# Exploring a nanobody interface with an MmcQ/YjbR family protein

The target is an MmcQ/YjbR family DNA-binding protein from an unclassified Phenylobacterium, and the binder is a nanobody of 119 residues.

Target sequence: MTEAEFRALCLSFPDAVEGFNMGSTYFKANGKDLARLLGGGRAYFTGVPVEEVEMLVEAEPGTYWADNHYKNARCVVAQLEPLSAEVARGFLERRFRQVAKKAVLKAWEG

Starting nanobody: QVQLVESGGGLVQAGGSLRLSCAASGYTFSTSEYGWYRQAPGKERELVAGISSDGSFTYYADSVKGRFTISRDNAKNTVYLQMNSLKPEDTAVYYCAAYPGADGEPDYWGQGTQVTVSS

A model of the two together, with the target as the first chain:
Amino acid sequence: MTEAEFRALCLSFPDAVEGFNMGSTYFKANGKDLARLLGGGRAYFTGVPVEEVEMLVEAEPGTYWADNHYKNARCVVAQLEPLSAEVARGFLERRFRQVAKKAVLKAWEG
Amino acid sequence: QVQLVESGGGLVQAGGSLRLSCAASGYTFSTSEYGWYRQAPGKERELVAGISSDGSFTYYADSVKGRFTISRDNAKNTVYLQMNSLKPEDTAVYYCAAYPGADGEPDYWGQGTQVTVSS
Repeated sequence: MTEAEFRALCLSFPDAVEGFNMGSTYFKANGKDLARLLGGGRAYFTGVPVEEVEMLVEAEPGTYWADNHYKNARCVVAQLEPLSAEVARGFLERRFRQVAKKAVLKAWEG
Repeated sequence: QVQLVESGGGLVQAGGSLRLSCAASGYTFSTSEYGWYRQAPGKERELVAGISSDGSFTYYADSVKGRFTISRDNAKNTVYLQMNSLKPEDTAVYYCAAYPGADGEPDYWGQGTQVTVSS
């Protein structure tokens, strides 16, 4: 997916906001990171179980990295180009469930 | 009024360690993001480490990764920079900076604390 498509997907979440700091574009819900665009067609996903991070990097090392630059064992960096919107949405929905207020989450799920 | 006060700088031999602290006051600490910048004589100020409001994102410059660790204690309104395996090229004034909003640049800066690493 493109960066523009990823941006639109991040902003589709309730009360999502975009900003920029520390060399990256952030997308936040409830004041907490959903994801970041790092530049160069790369995305930063957080709230990822350590076992899943290890599996993704091992299975698809051309797509995913456990980047030591971002010293967070529960994060993965991904190339957007080979990444489907469906997979990206999966990362974002899990993170949204981790950070959203209960009332917002309930309304979002219907 | 927003204030950021750095401490913990000093003179240290190469290979040594220092821990910098940044005490924040005058606004909501827990919603702000912070960076540690440094400026060596004759050089531009550079971001060396950053931390998001809940700590879920941290950033390190290539020159310091594996040696420096940023952390925060929201109960104490304080950001820390643990600097290990210090090198003479780490010699600089270190500044704490805050990003309280969606702006690309920090809005608030501390006065700085000197770190000098001798060989």

The site spans strands bearing the target's Phe20, Asn21, Lys28, Arg36 and Tyr44, loops at Met22 and from His69 to Asn72, and a helix bearing Arg95. The nanobody meets it with all three CDR loops and some framework. Numbering is sequential along each chain, with no antibody scheme applied.

All structures and outcomes here are computed predictions about the interface, and none is a measurement. Each design modifies the best so far, called the incumbent, and is compared with it. Substitutions are always in the binder.

## Asp103Gly

Asp103, in CDR3, only grazes the target's Phe20. Basically, Asp103Gly leaves predicted binding where it was, and the starting design remains the incumbent.

Glycine keeps the same faint contact. The aspartate side chain apparently contributes little, so removing its charge costs little.

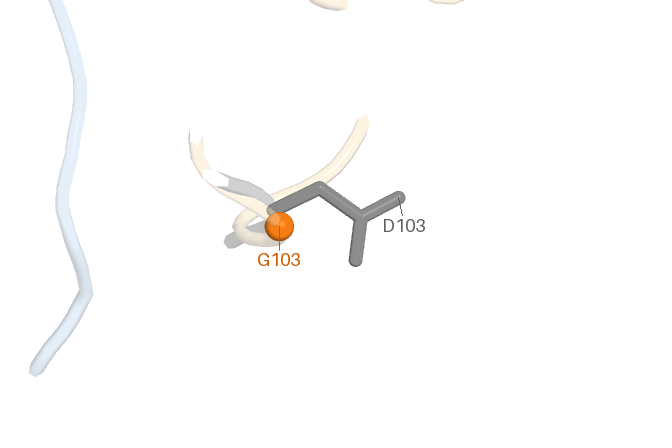
Asp103Gly, with no target residue near enough to draw; close-ups show the old side chain in gray, the new in orange and target residues in blue. The close-ups each come from a single predicted structure, whose polar contacts are dashed; the text counts only contacts that most of the models share.

## Phe57Tyr

Phe57, in CDR2, packs against the target's Met22, Arg36, Tyr44 and Tyr70. Here is the call for Phe57Tyr: predicted binding is about flat, so the incumbent stays.

Tyrosine keeps most of the packing and adds a hydrogen bond to target Ser24, while binder Thr58 takes over the contact with Tyr70. However, the binder loses backbone hydrogen bonds from Ser56 to target Asn72 and from Tyr60 to target His69. Gains and losses may cancel.

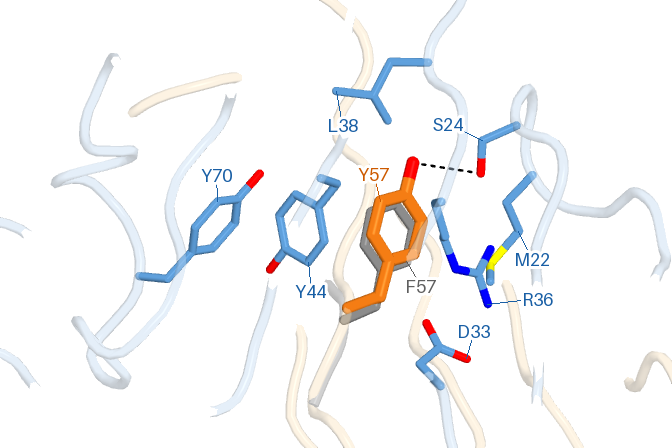
Phe57Tyr among target residues including Met22, Ser24, Arg36 and Tyr44.

## Glu33Gly

Glu33, in CDR1, forms salt bridges with the target's Lys28 and Arg36 and a hydrogen bond with its Asn21, despite lying near the target's negatively charged Asp33. Introducing Glu33Gly sharply lowers predicted affinity, and the design is dropped.

No reliable bound arrangement emerges. Glycine cannot replace the carboxylate's interactions, which suggests that this charge pairing anchors the complex.

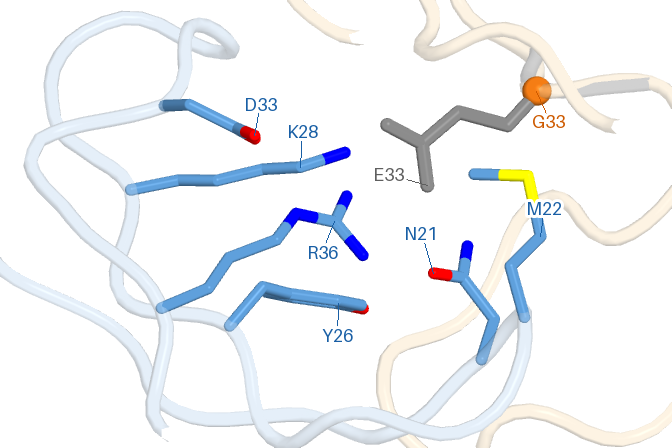
Glu33Gly overlaid on the incumbent's pose, near target Asn21, Lys28 and Arg36.

## Phe57Met

The ring of Phe57 lies against the target's Met22, Arg36, Tyr44 and Tyr70. After Phe57Met, the binder is expected to bind far more loosely, and the incumbent stands.

The variant cannot be placed on the target with confidence. Methionine is hydrophobic but flexible, and lacks a flat face to lay against arginine and tyrosine. Since phenylalanine and tyrosine both serve here, ring shape probably matters.

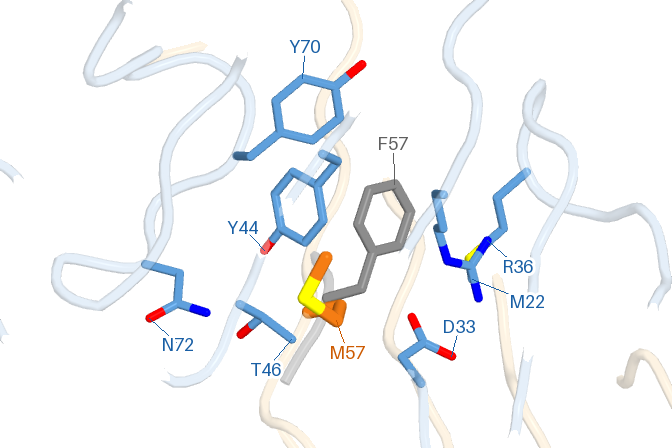
Phe57Met overlaid on the incumbent's pose, near target Met22, Arg36, Tyr44 and Tyr70.

## Glu33Trp/Ile51Thr/Ser52Ile/Phe57Leu

This design replaces the salt-bridging Glu33 and the packing ring of Phe57. It also changes CDR2's Ile51, which brushes target Met22, and Ser52, which brushes target Met22, Asp33 and Arg36. Basically, the combination pushes predicted binding steeply downward, and none of it is kept.

The binding geometry becomes uncertain. Losing both the carboxylate and the ring is a plausible cause, but the blame cannot be divided among simultaneous substitutions.

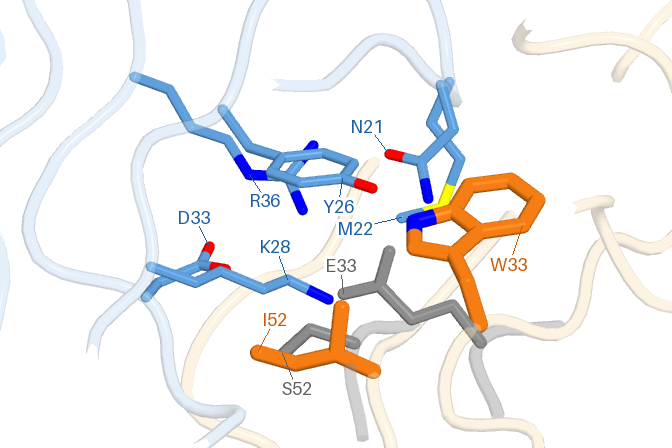
Glu33Trp and Ser52Ile overlaid on the incumbent's pose, near target Asn21, Met22, Lys28 and Arg36.

## Tyr99Phe

Tyr99, in CDR3, rests on the target's Asn21 and Met22. Here is the call for Tyr99Phe: predicted binding is essentially level, and tyrosine stays.

Phenylalanine still packs on Asn21, though no longer on Met22. The hydroxyl makes no hydrogen bond to the target in the starting design, which may be why it is dispensable.

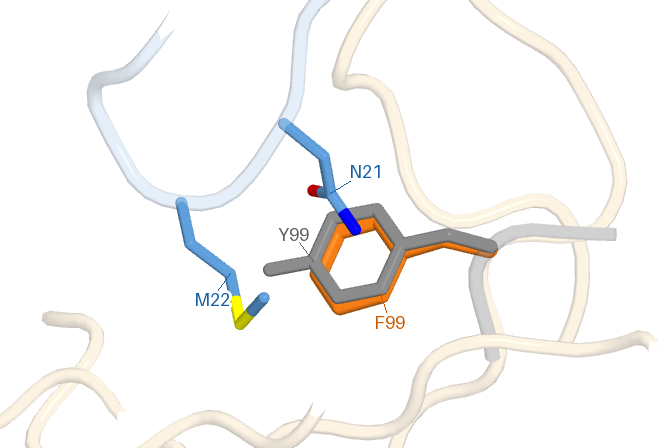
Tyr99Phe beside target Asn21 and Met22.

## Thr58Glu

Thr58, in CDR2, lightly touches the target's His69, Tyr70 and Lys71. Introducing Thr58Glu raises predicted affinity, and this design becomes the incumbent.

Glutamate makes only glancing contact with those residues and target Tyr44, while binder Ser56 now packs on target Thr46. Attraction to Lys71 is a tempting explanation, but no salt bridge appears. The contacts do not clearly account for the gain.

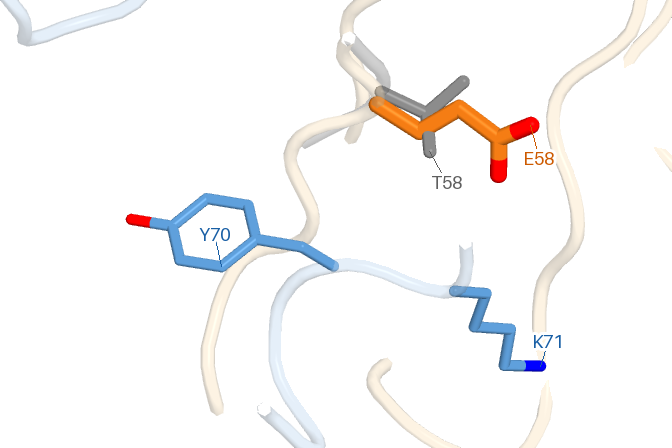
Thr58Glu beside target Tyr70 and Lys71.

## Phe57Tyr alongside Glu58

With Glu58 next door, Phe57 packs on the target's Met22, Arg36, Leu38 and Tyr44. After Phe57Tyr, the binder is predicted to bind more tightly, and the new incumbent carries Tyr57 and Glu58.

Tyrosine hydrogen-bonds to target Ser24 and the backbone of Met22. Binder Glu58 now packs on target Tyr70 and bonds to the Asn72 backbone, and binder Tyr59 reaches target Gly23. These additions seem to outweigh the loss of backbone hydrogen bonds from binder Ala102 and Gly104 to target Phe20. The same substitution was neutral beside Thr58, so its value depends on its neighbors.

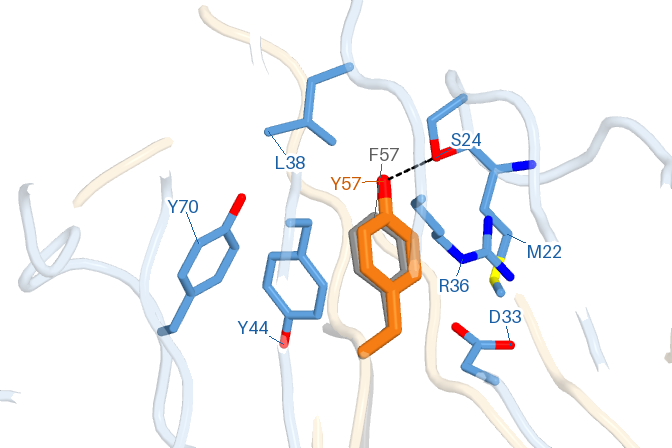
Phe57Tyr in the Glu58 background, near target Met22, Ser24, Arg36, Leu38 and Tyr44.

## Gly55Glu/Tyr57Phe/Glu58Thr/Ala102Pro

Binder Gly55 skims target Asn72, and Ala102 has no persistent partner. Tyr57 bonds to target Met22 and Ser24, and Glu58 to the backbone of target Lys71 and Asn72. Basically, this set pushes predicted binding downward, so the incumbent holds.

The hydrogen bonds at 57 and 58 disappear, as does one from binder Ser56 to target Arg95. Glu55 gains no firm contact, although Pro102 and Gly104 bond to the target's Phe20 backbone. Undoing both earlier gains could explain the decline, but no substitution is isolated.

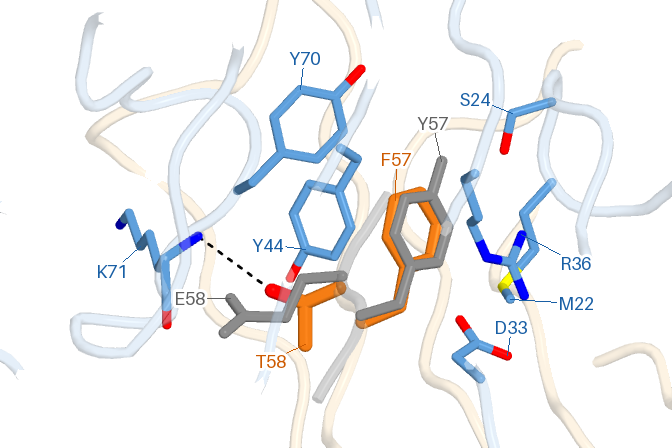
Tyr57Phe and Glu58Thr near target Met22, Ser24, Tyr44, Tyr70 and Lys71.

## Tyr34Leu/Ile51Phe/Tyr57Lys/Tyr59Asn

All these binder positions meet the target's Met22: Tyr34 and Ile51 faintly, Tyr57 and Tyr59 by packing against it. Here is the call for the set: predicted binding is far down, and it is discarded.

No dependable complex is predicted. Lys57 would bring a positive charge near target Arg36, and the loss of rings would strip packing from Met22. Either could contribute, as could disturbance of the nanobody's own fold.

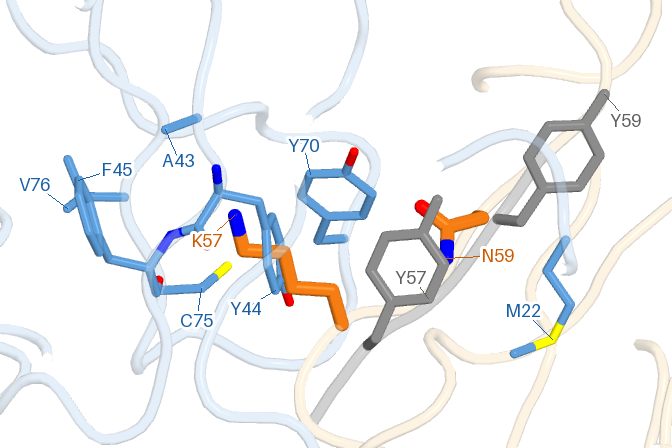
Tyr57Lys and Tyr59Asn overlaid on the incumbent's pose, near target Met22, Tyr44 and Tyr70.

## Glu33Lys/Ile51Tyr/Gly55Ser/Tyr57His

In the incumbent, Glu33 pairs with target Lys28, and Tyr57 packs on target Met22, Arg36 and Tyr44. Ile51 and Gly55 merely skim target Met22 and Asn72, respectively. Introducing these substitutions greatly lowers predicted affinity, and the incumbent is unchanged.

The variant has no convincing docked position. Lysine at 33 would face the target's positive Lys28 and Arg36, making repulsion a reasonable suspect, though the other changes may share the responsibility.

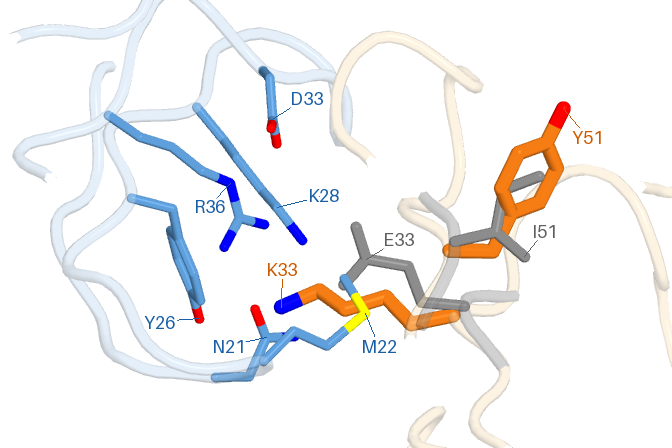
Glu33Lys and Ile51Tyr overlaid on the incumbent's pose, near target Asn21, Met22, Lys28 and Arg36.

## Glu33Asp/Tyr57Phe/Pro100Val/Asp103Gly

Binder Glu33 contacts target Asn21, Met22 and Lys28, while Tyr57 bonds to target Met22 and Ser24. In CDR3, Pro100 has no steady partner and Asp103 grazes target Phe20. After these substitutions, the binder is predicted to bind more tightly. All are carried into the new incumbent, along with Glu58.

Binder Asp33 forms salt bridges with both Lys28 and Arg36. Binder Ser53 bonds to the backbone of target Gly31, and Ala102 and Gly104 regain their backbone bonds to target Phe20. Phe57 keeps the packing without the hydroxyl's bonds, Glu58 loosens its hold, and Val100 and Gly103 add no direct contact. Better charge pairing and a reseated CDR3 may both help, but this design cannot separate them.

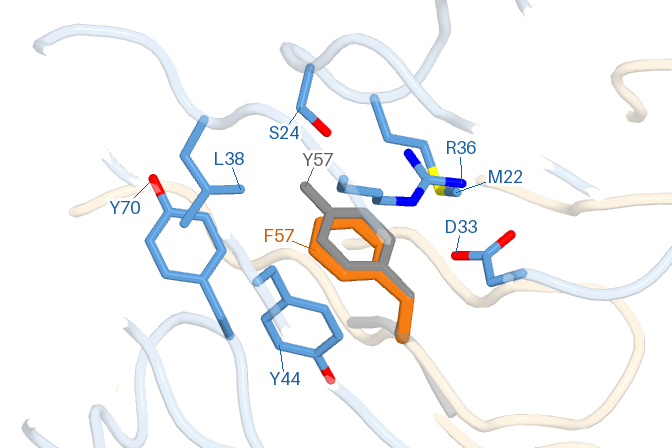
Tyr57Phe near target Met22, Ser24, Arg36 and Tyr44.

## Glu58Ile

Glu58 now only brushes the target's Tyr44, His69, Tyr70 and Lys71. Basically, Glu58Ile leaves predicted binding about where it was, and glutamate is retained.

Isoleucine packs on Tyr70. That an uncharged side chain does about as well suggests that position 58 needs no negative charge in this background.

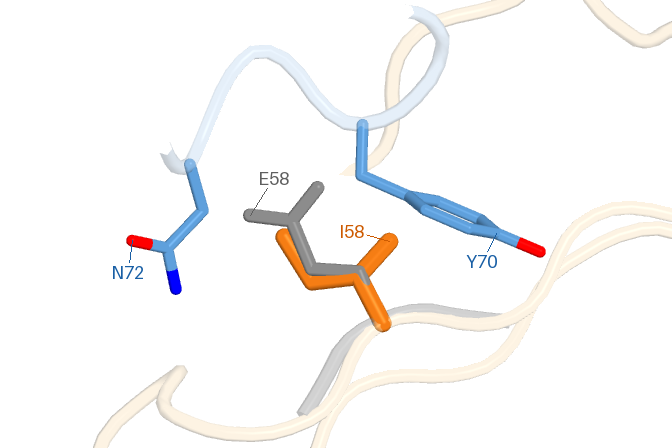
Glu58Ile beside target Tyr70 and Asn72.

## Ala102Pro

Binder Ala102 makes a backbone-to-backbone hydrogen bond with target Phe20. Here is the call for Ala102Pro: predicted binding is roughly flat, so alanine stays.

Proline preserves the bond. It has no backbone NH to donate, so the interaction presumably uses its carbonyl oxygen, which either residue can supply.

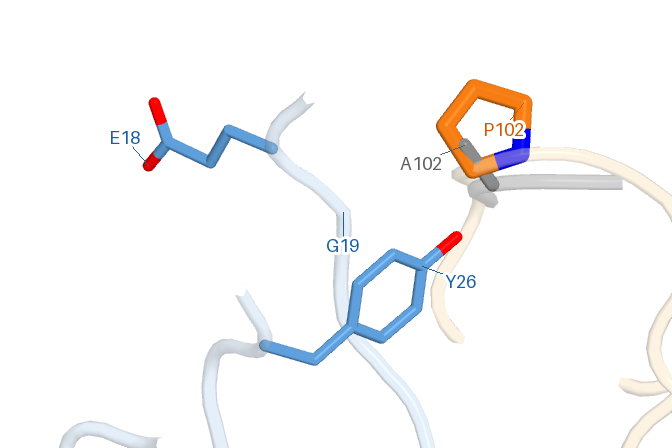
Ala102Pro near target Glu18, Gly19 and Tyr26.

## Asp33Glu

The binder's Asp33 bonds to target Asn21, packs on Met22 and pairs with Lys28 and Arg36. Introducing Asp33Glu lowers predicted affinity, and aspartate is kept.

Glutamate has the same partners, so the contacts alone do not explain the difference. The shorter aspartate may position its carboxylate with less strain or less loss of flexibility. This isolated reversal supports a role for Glu33Asp in the earlier combined gain.

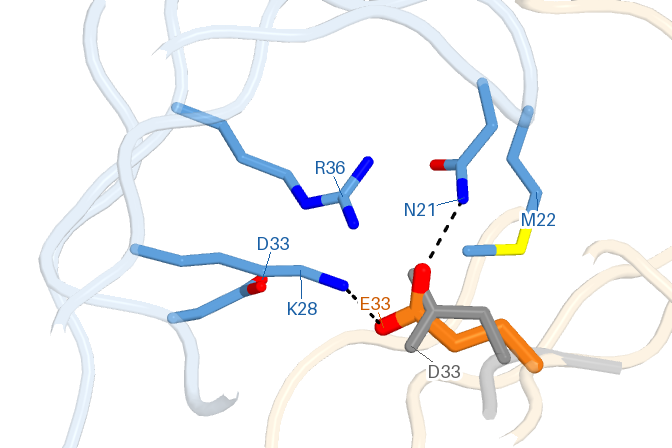
Asp33Glu among target Asn21, Met22, Lys28, Asp33 and Arg36.

## Asp33Gly

Here the substitution removes the binder carboxylate that engages target Asn21, Lys28 and Arg36. After Asp33Gly, the binder is expected to bind much more loosely, and the incumbent remains.

As with Glu33Gly, no trustworthy pose is found. The changes accumulated elsewhere apparently cannot make up for a missing acid at this position.

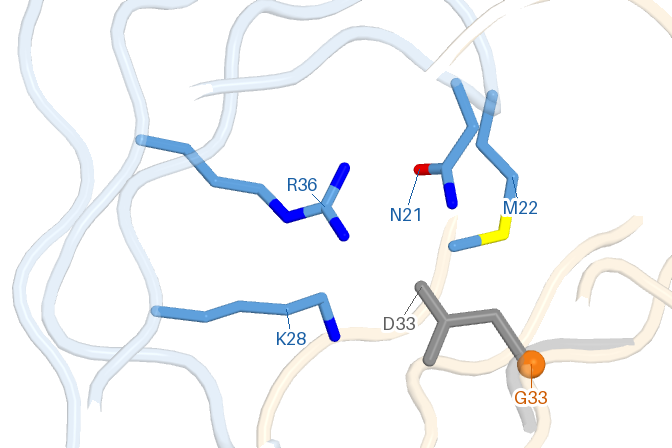
Asp33Gly overlaid on the incumbent's pose, near target Asn21, Met22, Lys28 and Arg36.

## Ser52Gly

Binder Ser52 sits at the edge of contact with the target's Met22, Asp33 and Arg36. Basically, Ser52Gly pushes predicted binding downward, so serine stays.

Glycine has no steady target contact, although binder Tyr59, Tyr60 and Asp62 gain packing on target Tyr70, Lys71 and His69, respectively. Serine may help hold CDR2 in shape, whereas glycine allows more motion. Added contacts need not mean a better interface.

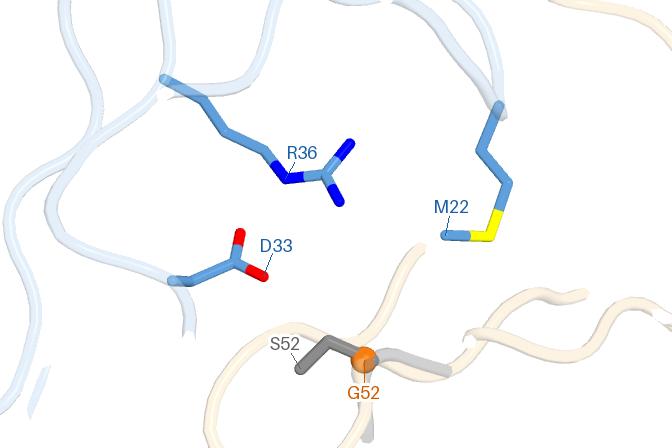
Ser52Gly near target Met22, Asp33 and Arg36.

## What this target wants from a binder

The best design carries Glu33Asp/Thr58Glu/Pro100Val/Asp103Gly. Its predicted binding is far better than the starting nanobody's, and its interface is modelled with confidence.

Final nanobody: QVQLVESGGGLVQAGGSLRLSCAASGYTFSTSDYGWYRQAPGKERELVAGISSDGSFEYYADSVKGRFTISRDNAKNTVYLQMNSLKPEDTAVYYCAAYVGAGGEPDYWGQGTQVTVSS

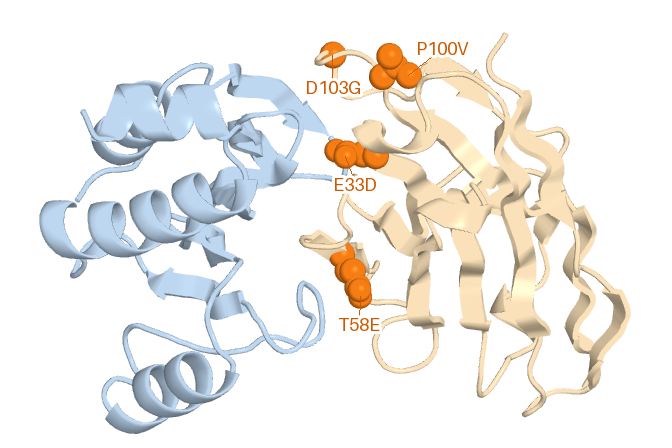
The final complex, with the target in pale blue, the binder in pale orange and side chains that differ from the start as orange spheres.

The predictions favor an acid at binder position 33, facing target Lys28, Arg36 and Asn21, with aspartate ahead of glutamate in the final background. They also favor a phenylalanine or tyrosine ring at 57, against target Met22, Arg36 and Tyr44. Serine is preferred to glycine at 52.

Around this core, binder Asp54 pairs with target Arg95, Ser56 bonds to target Tyr44, Thr46 and Arg95, and Leu47, Tyr59 and Tyr99 pack on target Met22. The CDR3 backbone at 102 and 104 bonds to target Phe20. These contacts appear in the model, but most were never tested separately.

There is more freedom at 58, where glutamate beats threonine and isoleucine later matches glutamate. Phenylalanine at 99, proline at 102 and glycine at 103 are also tolerated. The predictions argue most strongly against removing the acid at 33 or the ring at 57, and every combination that replaced that acid with a non-acid, or that ring with leucine, lysine or histidine, fared far worse.